An arginine on a loop of the target, an archaeal dCTP deaminase, stands out at this site: it offers a positive charge at one edge of a surface made of loops, strands and a little helix. Facing it is a helical minibinder of 76 residues. Every structure and outcome here is computed, so each verdict comes from a prediction and none from an experiment.

Target sequence: MILGSSELRRLISEIKLVENYNADYIEGAGIDVRVGKIFHLKSGAKLTTSERVLPEVEELQDSRFVLKPEHYVLIQTMEKVNMPLDLCARMLPRSTVQRSGVYQFHAFIDPGYSGQLTFGMKNLGNHEFEFEKGTKIAQLIFEEVKGEAKGYKGRYQGGKVT

Starting binder sequence: QLTFDQLADLSNKEHYLVQRNPAGDHSLENFEIAIEQLEEMAEEAESDEEREDIEDLLEQVRNHHELAKELMAAHQ

Predicted structure:
Amino acid sequence: MILGSSELRRLISEIKLVENYNADYIEGAGIDVRVGKIFHLKSGAKLTTSERVLPEVEELQDSRFVLKPEHYVLIQTMEKVNMPLDLCARMLPRSTVQRSGVYQFHAFIDPGYSGQLTFGMKNLGNHEFEFEKGTKIAQLIFEEVKGEAKGYKGRYQGGKVT
Amino acid sequence: QLTFDQLADLSNKEHYLVQRNPAGDHSLENFEIAIEQLEEMAEEAESDEEREDIEDLLEQVRNHHELAKELMAAHQ
Repeated sequence: MILGSSELRRLISEIKLVENYNADYIEGAGIDVRVGKIFHLKSGAKLTTSERVLPEVEELQDSRFVLKPEHYVLIQTMEKVNMPLDLCARMLPRSTVQRSGVYQFHAFIDPGYSGQLTFGMKNLGNHEFEFEKGTKIAQLIFEEVKGEAKGYKGRYQGGKVT
Repeated sequence: QLTFDQLADLSNKEHYLVQRNPAGDHSLENFEIAIEQLEEMAEEAESDEEREDIEDLLEQVRNHHELAKELMAAHQ
């Protein structure tokens, strides 16, 4: 079952389900998250059956960024989650971003995960997309996990930038 | 000496127990022990990939520890 706004407000208050959030951004069945940090990829990467070489990243310091056609950035949210073992979460892009020709790449947010959230954006359109830190960029939704979950196992899907 | 998986399980379970009952009588020692062991494991890691996995879990345990302190303090 997806958690509605009253349950989200309760868990935020009782267990700090989400930190560094804007209460005005709690929606009917989710919460909007904002651009915190923006990163460029600065190297290639490798992933084989025996080898993993993560890409290098560079954090952009400016508050405003223009995402050019075919370019890619990583976004870390301002918001931090503290997932209990009986919840998972997902992010969905805002429709304005999709309709601007920009695609977002989201990962599953595991039970037990605690930290900020990271996702990728690529401009698939033919025109520039300008945005800034603090802008609402995606919606976070929370779902109950049926049965016992063991929790996050240390892989950083959706959390760590690299 | 606990394994990587056992340290992850320990931190996840303790994190959940604190969240379910922040006013309860909890010890933070399990988080501190896990942090110390993971720090040692990261120093002894034989590959970059192994170290990266250990450092990711270490960040999670540190986040669980900080939240536990905040929740327990707020419900004193």

The binder engages with its first and third helices. On the first, Asn12, His15, Tyr16 and Gln19 lie along the target's stretch from Asn82 to Asp86, with Asn12 also reaching target Gly151 and Tyr152. The third begins at that arginine, target Arg52, passes target Tyr152 and the strand from Gly112 to Ser114, and ends beside target Ile15 and Lys16. Each variant is compared with the parent sequence, meaning the best design so far.

## Variant 1: Leu67→Val

Leu67→Val appears to improve predicted binding to the target. Leucine at this third-helix position rests against target Lys16 and Asn82, while the shorter valine keeps only Asn82. Nearby, binder Glu70 settles against target Lys16, and binder His15 trades its hydrogen bond to the target's Met83 backbone for contact with Asn82. A smaller hydrophobic side chain may let its neighbours sit more comfortably. This variant becomes the parent.

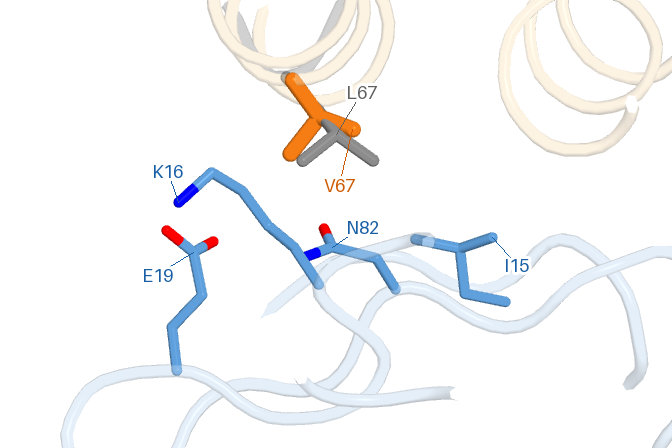
Leu67→Val near target Ile15, Lys16, Glu19 and Asn82, with the old side chain in gray, the new one in orange and target residues in blue. Only one of the repeated predictions is pictured each time, with dashes for its possible hydrogen bonds; a bond that most other predictions lack is treated as absent in the text.

## Variant 2: Ala23→Ser

It seems from the prediction that the Ala23→Ser variant binds about as strongly as the parent. Position 23 lies in a binder loop, and neither side chain makes lasting contact with the target, so the added hydroxyl has no partner there. The parent is retained.

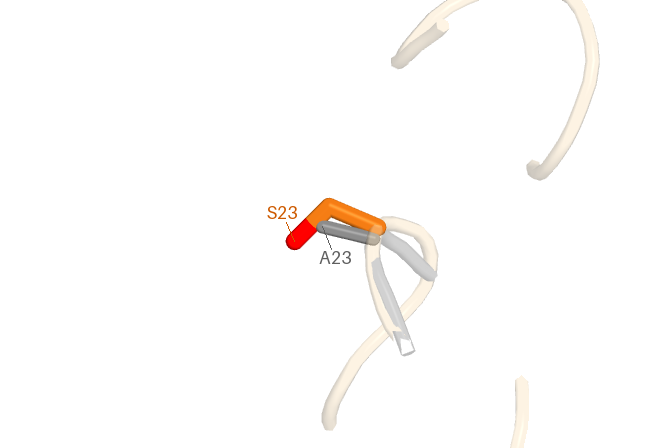
Ala23→Ser, with no target residue near enough to be drawn.

## Variant 3: Asn21→Gln/Ala74→Glu

Asn21→Gln/Ala74→Glu: a better binder, by prediction. Binder loop residue 21 stays clear of the target in either form. Near the end of the third helix, however, Glu74 forms a salt bridge with target Lys16, which alanine could not do. Binder Val67 also meets that lysine, and binder His15 regains its backbone hydrogen bond. The new charge pair is the likelier cause, though neither mutation is tested alone. Both are carried forward.

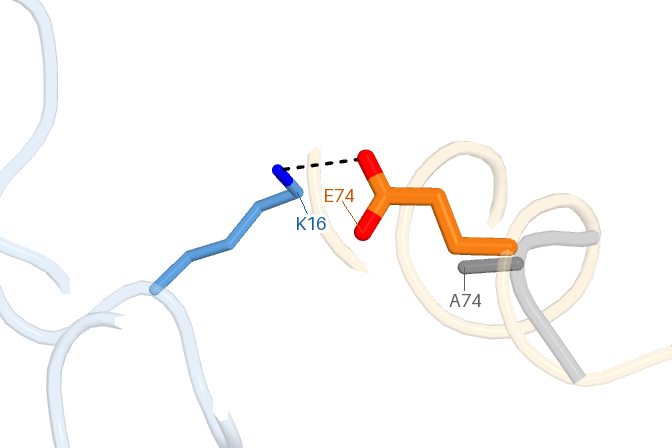
Ala74→Glu beside target Lys16.

## Variant 4: Glu52→Leu/Glu70→Gln

With Glu52→Leu/Glu70→Gln, the modelled interaction is undermined. Binder Glu52 pairs with target Arg52 and leans on target Leu54; leucine does neither, and binder Glu49 loses a backbone hydrogen bond to the same arginine. Gln70 still touches target Lys16 and removes a negative charge from beside target Glu19, which ought to be harmless or helpful. The lost salt bridge is therefore the more plausible culprit. The parent stands.

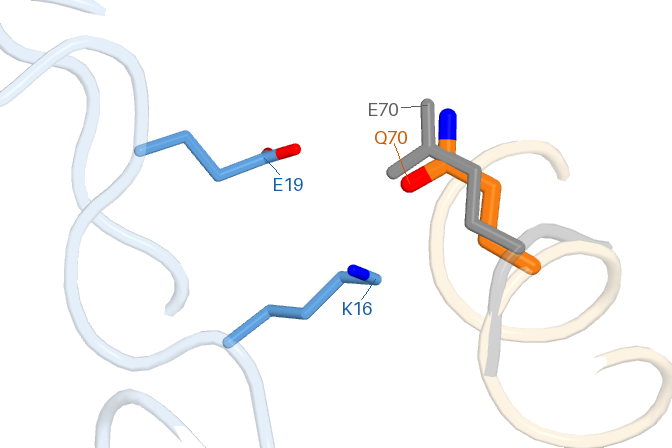
Glu70→Gln near target Lys16 and Glu19.

## Variant 5: Asp53→Gln

The computed call for Asp53→Gln is that binding is sharply down. In the parent, this third-helix aspartate forms a salt bridge with target Arg52. Glutamine is longer and neutral, and with it the binder can no longer be placed reliably on the target. Since this is the sole mutation, it suggests that a carboxylate facing the arginine helps anchor the whole interface. Asp53 stays.

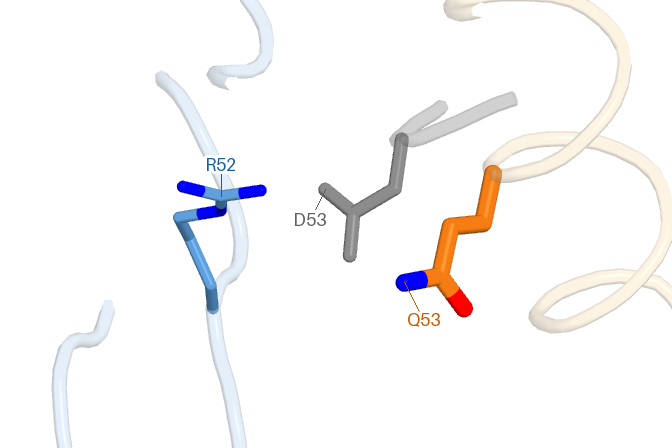
Asp53→Gln beside target Arg52.

## Variant 6: Gln60→Asn

Taken alone, the Gln60→Asn variant is expected to bind about as tightly as the parent. Midway along the third helix, glutamine lies against target Tyr113, Ser114 and Tyr152 and hydrogen-bonds to the Ser114 backbone. The shorter asparagine keeps that bond and the Tyr152 contact, and adds a bond to the target's Gly112 backbone while giving up some packing. The exchange seems even, and the parent is unchanged.

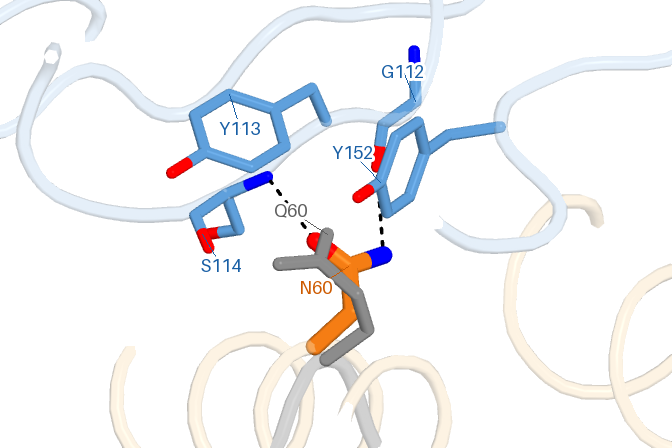
Gln60→Asn among target Gly112, Tyr113, Ser114 and Tyr152.

## Variant 7: Asp5→Gln/Asp56→Ala/Glu59→Gln/Glu74→Asp

Asp5→Gln/Asp56→Ala/Glu59→Gln/Glu74→Asp appears to impair predicted binding severely. Binder residue 5 only grazes target Lys153 before and after, and Asp74 preserves the bridge to target Lys16. The larger change is in the third helix, where Asp56 hydrogen-bonds to target Tyr152 and, along with Glu59, pairs with target Lys160. Ala56 hardly reaches the target and Gln59 loses its hold. Stripping the acids from around this lysine probably explains the drop, though their separate shares are unknown. None of these mutations is kept.

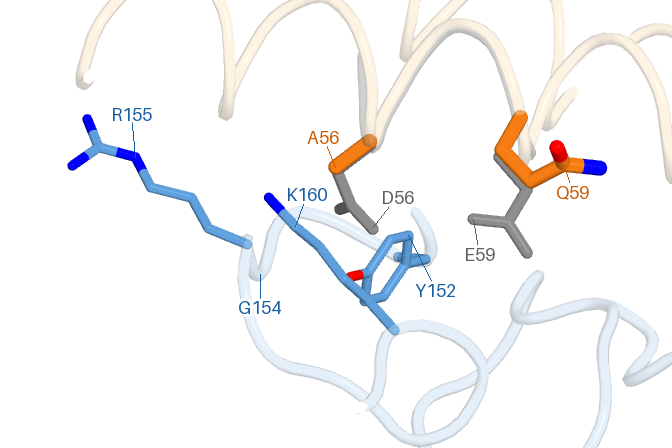
Asp56→Ala/Glu59→Gln near target Tyr152, Gly154, Arg155 and Lys160.

## Variant 8: Asn12→Asp/Tyr16→Ser

The Asn12→Asp/Tyr16→Ser variant seems, as modelled, to bind far less strongly than the parent. Binder Asn12 hydrogen-bonds to the backbone of target Lys150 and Tyr152; aspartate, which lacks the amide's donor group, loses those bonds. Binder Tyr16 covers target Pro84, Leu85 and Asp86 and hydrogen-bonds to the last, whereas the small serine reaches only Leu85. The binder shifts on the target, and either first-helix loss could be responsible. The parent is retained.

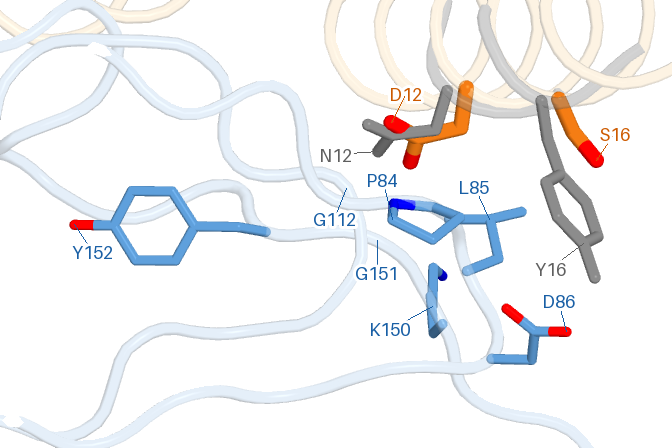
Asn12→Asp/Tyr16→Ser with target Pro84 to Asp86, Gly112 and Lys150 to Tyr152.

## Variant 9: His15→Phe/Gln60→Asn

His15→Phe/Gln60→Asn: stronger predicted binding. On the first helix, Phe15 still rests on target Asn82 but cannot make histidine's hydrogen bond to the target's Met83 backbone. Binder Asn60 bonds to the backbone of target Gly112 and Ser114, this time keeping its packing against Tyr113, Ser114 and Tyr152. Because Gln60→Asn alone was neutral on this same parent, the gain points to phenylalanine, by itself or together with the asparagine. Perhaps a nonpolar ring is easier to bury here. Both mutations enter the parent.

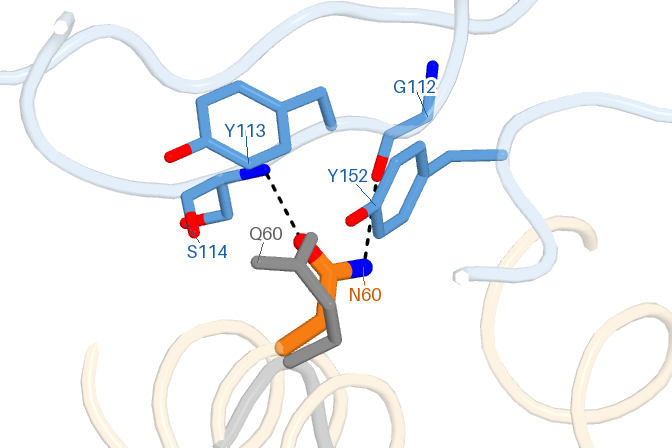
Gln60→Asn with target Gly112, Tyr113, Ser114 and Tyr152.

## Variant 10: Phe15→Tyr/Glu49→Asn/Leu57→Met/Leu71→Ile

With Phe15→Tyr/Glu49→Asn/Leu57→Met/Leu71→Ile, the predicted interaction is badly undermined. In the parent, these binder positions meet target Asn82, Arg52, Lys153 and the Ile15–Lys16 pair, respectively. The variant yields no trustworthy complex, so there are no new contacts to inspect and no way to assign blame. Mutations that look mild on paper may add up when spread across an interface. All are discarded.

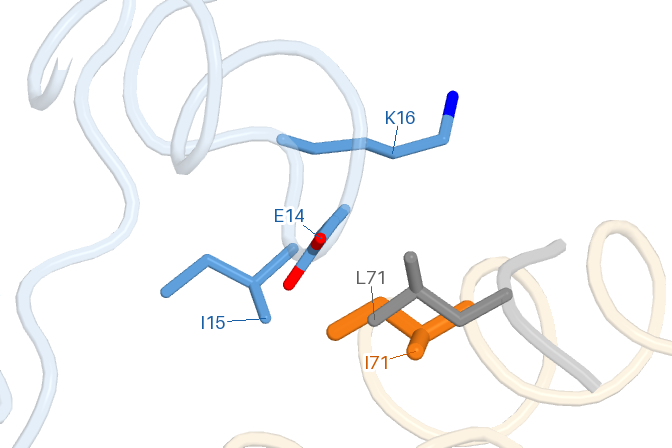
Leu71→Ile near target Glu14, Ile15 and Lys16.

## Variant 11: Leu71→Glu

For Leu71→Glu, the prediction is that binding is down. Late in the third helix, leucine lies against target Ile15 and Lys16. Glutamate gains a salt bridge to the lysine but leaves the isoleucine, and binder Gln19 loses its hydrogen bond to that residue's backbone. Further bridges appear, from binder Glu70 to target Lys16 and from binder Asp56 to target Arg155, yet they do not compensate. Hydrophobic cover for target Ile15 seems worth more than extra charge pairs, and Leu71 stays.

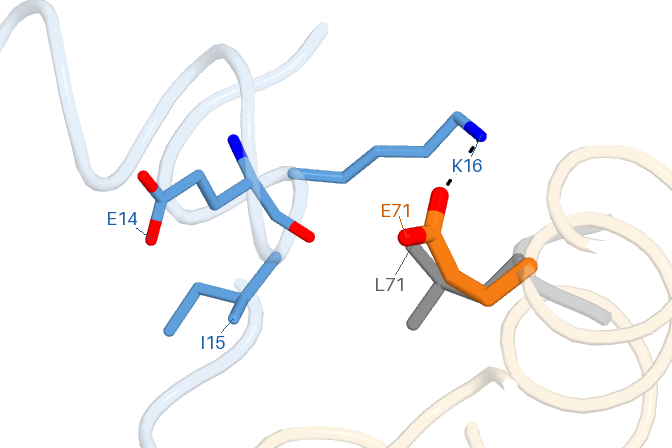
Leu71→Glu beside target Glu14, Ile15 and Lys16.

## Variant 12: Gln6→Glu

On its own, the Gln6→Glu variant may well bind as tightly as the parent, according to the model. This first-helix position makes no persistent target contact as either amide or acid. A negative charge with no partner apparently adds nothing, and the parent remains.

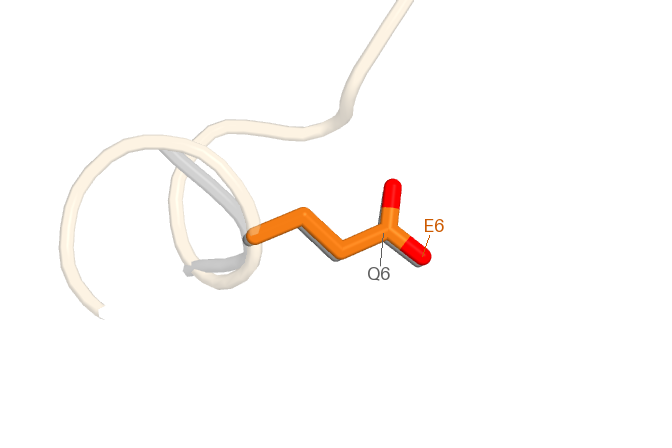
Gln6→Glu, with no target residue within drawing range.

## Variant 13: Leu57→Phe

Leu57→Phe appears to weaken computed binding. Leucine on the third helix touches target Lys153; phenylalanine keeps that contact and adds target Tyr152. The contacts do not explain the decline, although the bulkier ring might strain the binder's own packing. Leu57 is kept.

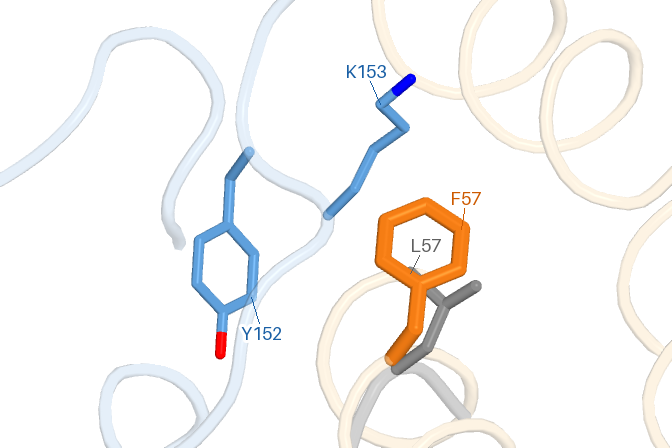
Leu57→Phe near target Tyr152 and Lys153.

## Variant 14: Asn12→Phe/Gln19→Met/Val67→Leu/Glu74→Ala

It seems that the Asn12→Phe/Gln19→Met/Val67→Leu/Glu74→Ala variant binds much less strongly than the parent in the prediction. No dependable placement emerges. Phe12 cannot reproduce asparagine's bonds to the backbone of target Lys150 and Tyr152, nor Met19 glutamine's bonds to the backbone of target Ile15 and Asn82. The other mutations restore the starting residues, removing the bridge to target Lys16. Losing the amides is a plausible cause, but it is not isolated. The parent stands.

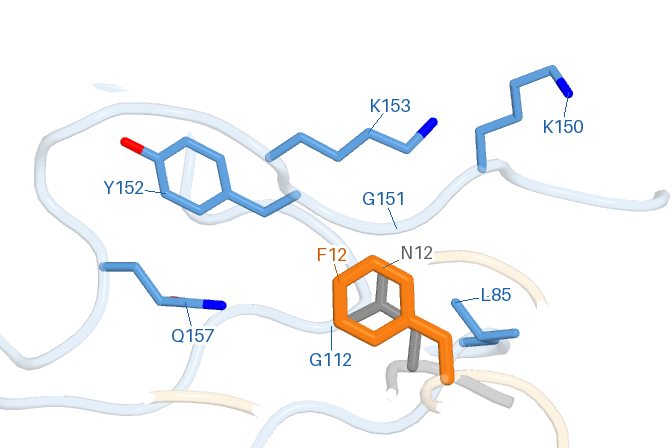
Asn12→Phe among target Leu85, Gly112, Lys150 to Lys153 and Gln157.

## Variant 15: Phe4→His/Phe15→Met/Gln19→Leu/Glu74→Lys

Phe4→His/Phe15→Met/Gln19→Leu/Glu74→Lys: a far worse binder, as computed. Again the position of the binder is uncertain, so we can reason only from the parent, where Phe4 merely brushes target Lys153 and Phe15 sits on target Asn82. Leu19 cannot hydrogen-bond to the target backbone through its side chain, and Lys74 would put a positive charge opposite target Lys16. Any of these changes could contribute, and none is carried forward.

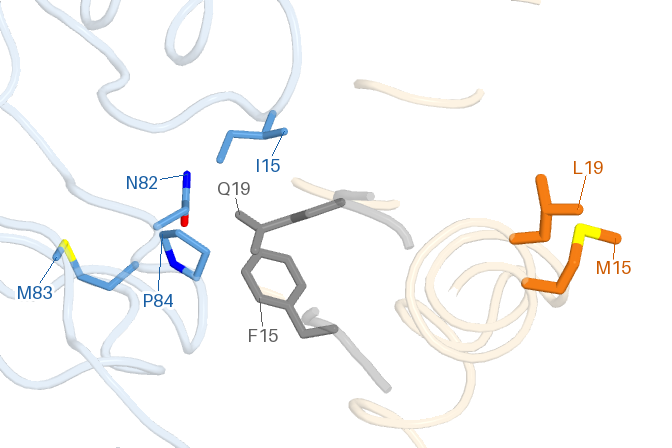
Phe15→Met/Gln19→Leu laid onto the parent's pose, near target Ile15, Asn82, Met83 and Pro84.

## Variant 16: Glu14→Lys/Ala23→Ser/Asn30→Ala/Asn63→Ser

With Glu14→Lys/Ala23→Ser/Asn30→Ala/Asn63→Ser, the modelled interaction is reinforced. Binder positions 14, 23 and 30, in the first helix, a loop and the second helix, have no stable target contacts before or after. On the third helix, Asn63 hydrogen-bonds to the target's Ser114 backbone, whereas Ser63 bonds to target Lys80 as well as Ser114. A compact hydroxyl may fit this polar spot better, though indirect effects from the other mutations cannot be excluded. The whole set joins the parent.

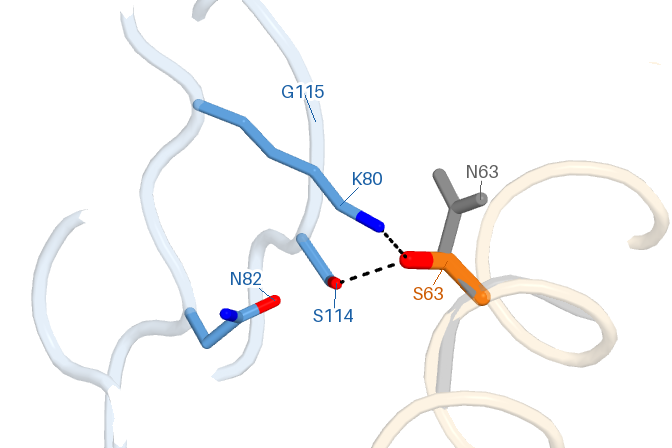
Asn63→Ser near target Lys80, Asn82, Ser114 and Gly115.

## Variant 17: Phe15→Met/Ser63→His

The call for Phe15→Met/Ser63→His is that predicted binding is down. Binder Met15 makes only glancing contact with target Asn82, where phenylalanine sat firmly. Binder His63 bonds to the target's Ser114 backbone but loses the link to target Lys80. Either loss might account for the result, and the parent is retained.

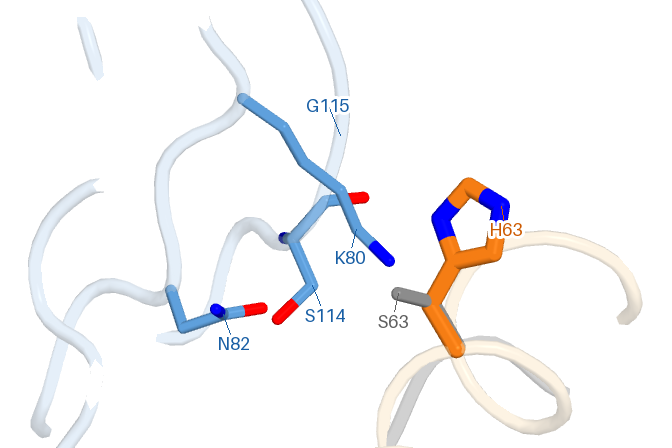
Ser63→His near target Lys80, Asn82, Ser114 and Gly115.

## The resulting design

The best design overall is variant 16, which carries Glu14→Lys/His15→Phe/Asn21→Gln/Ala23→Ser/Asn30→Ala/Gln60→Asn/Asn63→Ser/Leu67→Val/Ala74→Glu. It is predicted to bind far better than the starting design, with a confidently modelled interface.

Final binder sequence: QLTFDQLADLSNKKFYLVQRQPSGDHSLEAFEIAIEQLEEMAEEAESDEEREDIEDLLENVRSHHEVAKELMAEHQ

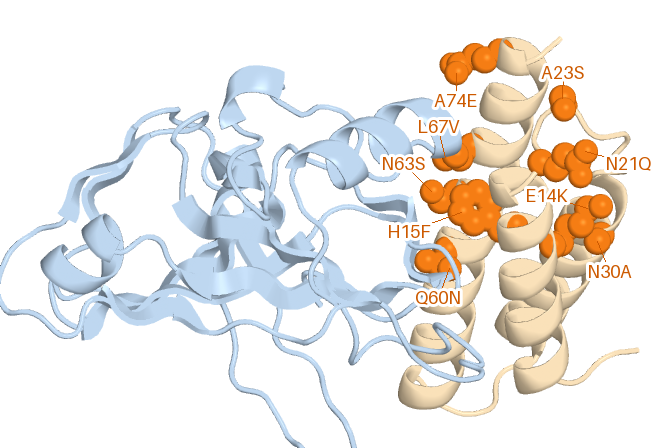
The whole final complex, with the target in pale blue, the binder in pale orange and side chains that differ from the start as orange spheres.

## What this target wants

The predictions favor acids along the third helix, placed opposite the target's basic residues: binder Glu52 and Asp53 at Arg52, Asp56 and Glu59 at Lys160, and Glu74 at Lys16. The evidence is clearest for Asp53, the only one of these changed on its own.

They also favor polar side chains that can bond to the target's backbone. These are binder Asn12 at target Lys150 and Tyr152, binder Gln19 at target Ile15 and Asn82, and asparagine or glutamine at binder position 60 against the Gly112–Ser114 strand. Beside them, a small serine at position 63 reaches target Lys80 and Ser114.

For packing, the favored choices are binder Phe15 and Val67 on target Asn82, binder Tyr16 across target Pro84 to Asp86, and binder Leu71 on target Ile15. The predictions argue against neutralizing the paired acids, replacing the first helix's backbone-binding amides with hydrophobic residues, putting an acid at position 71 or enlarging Leu57 to phenylalanine. Single changes away from the interface, at binder positions 6 and 23, make no predicted difference.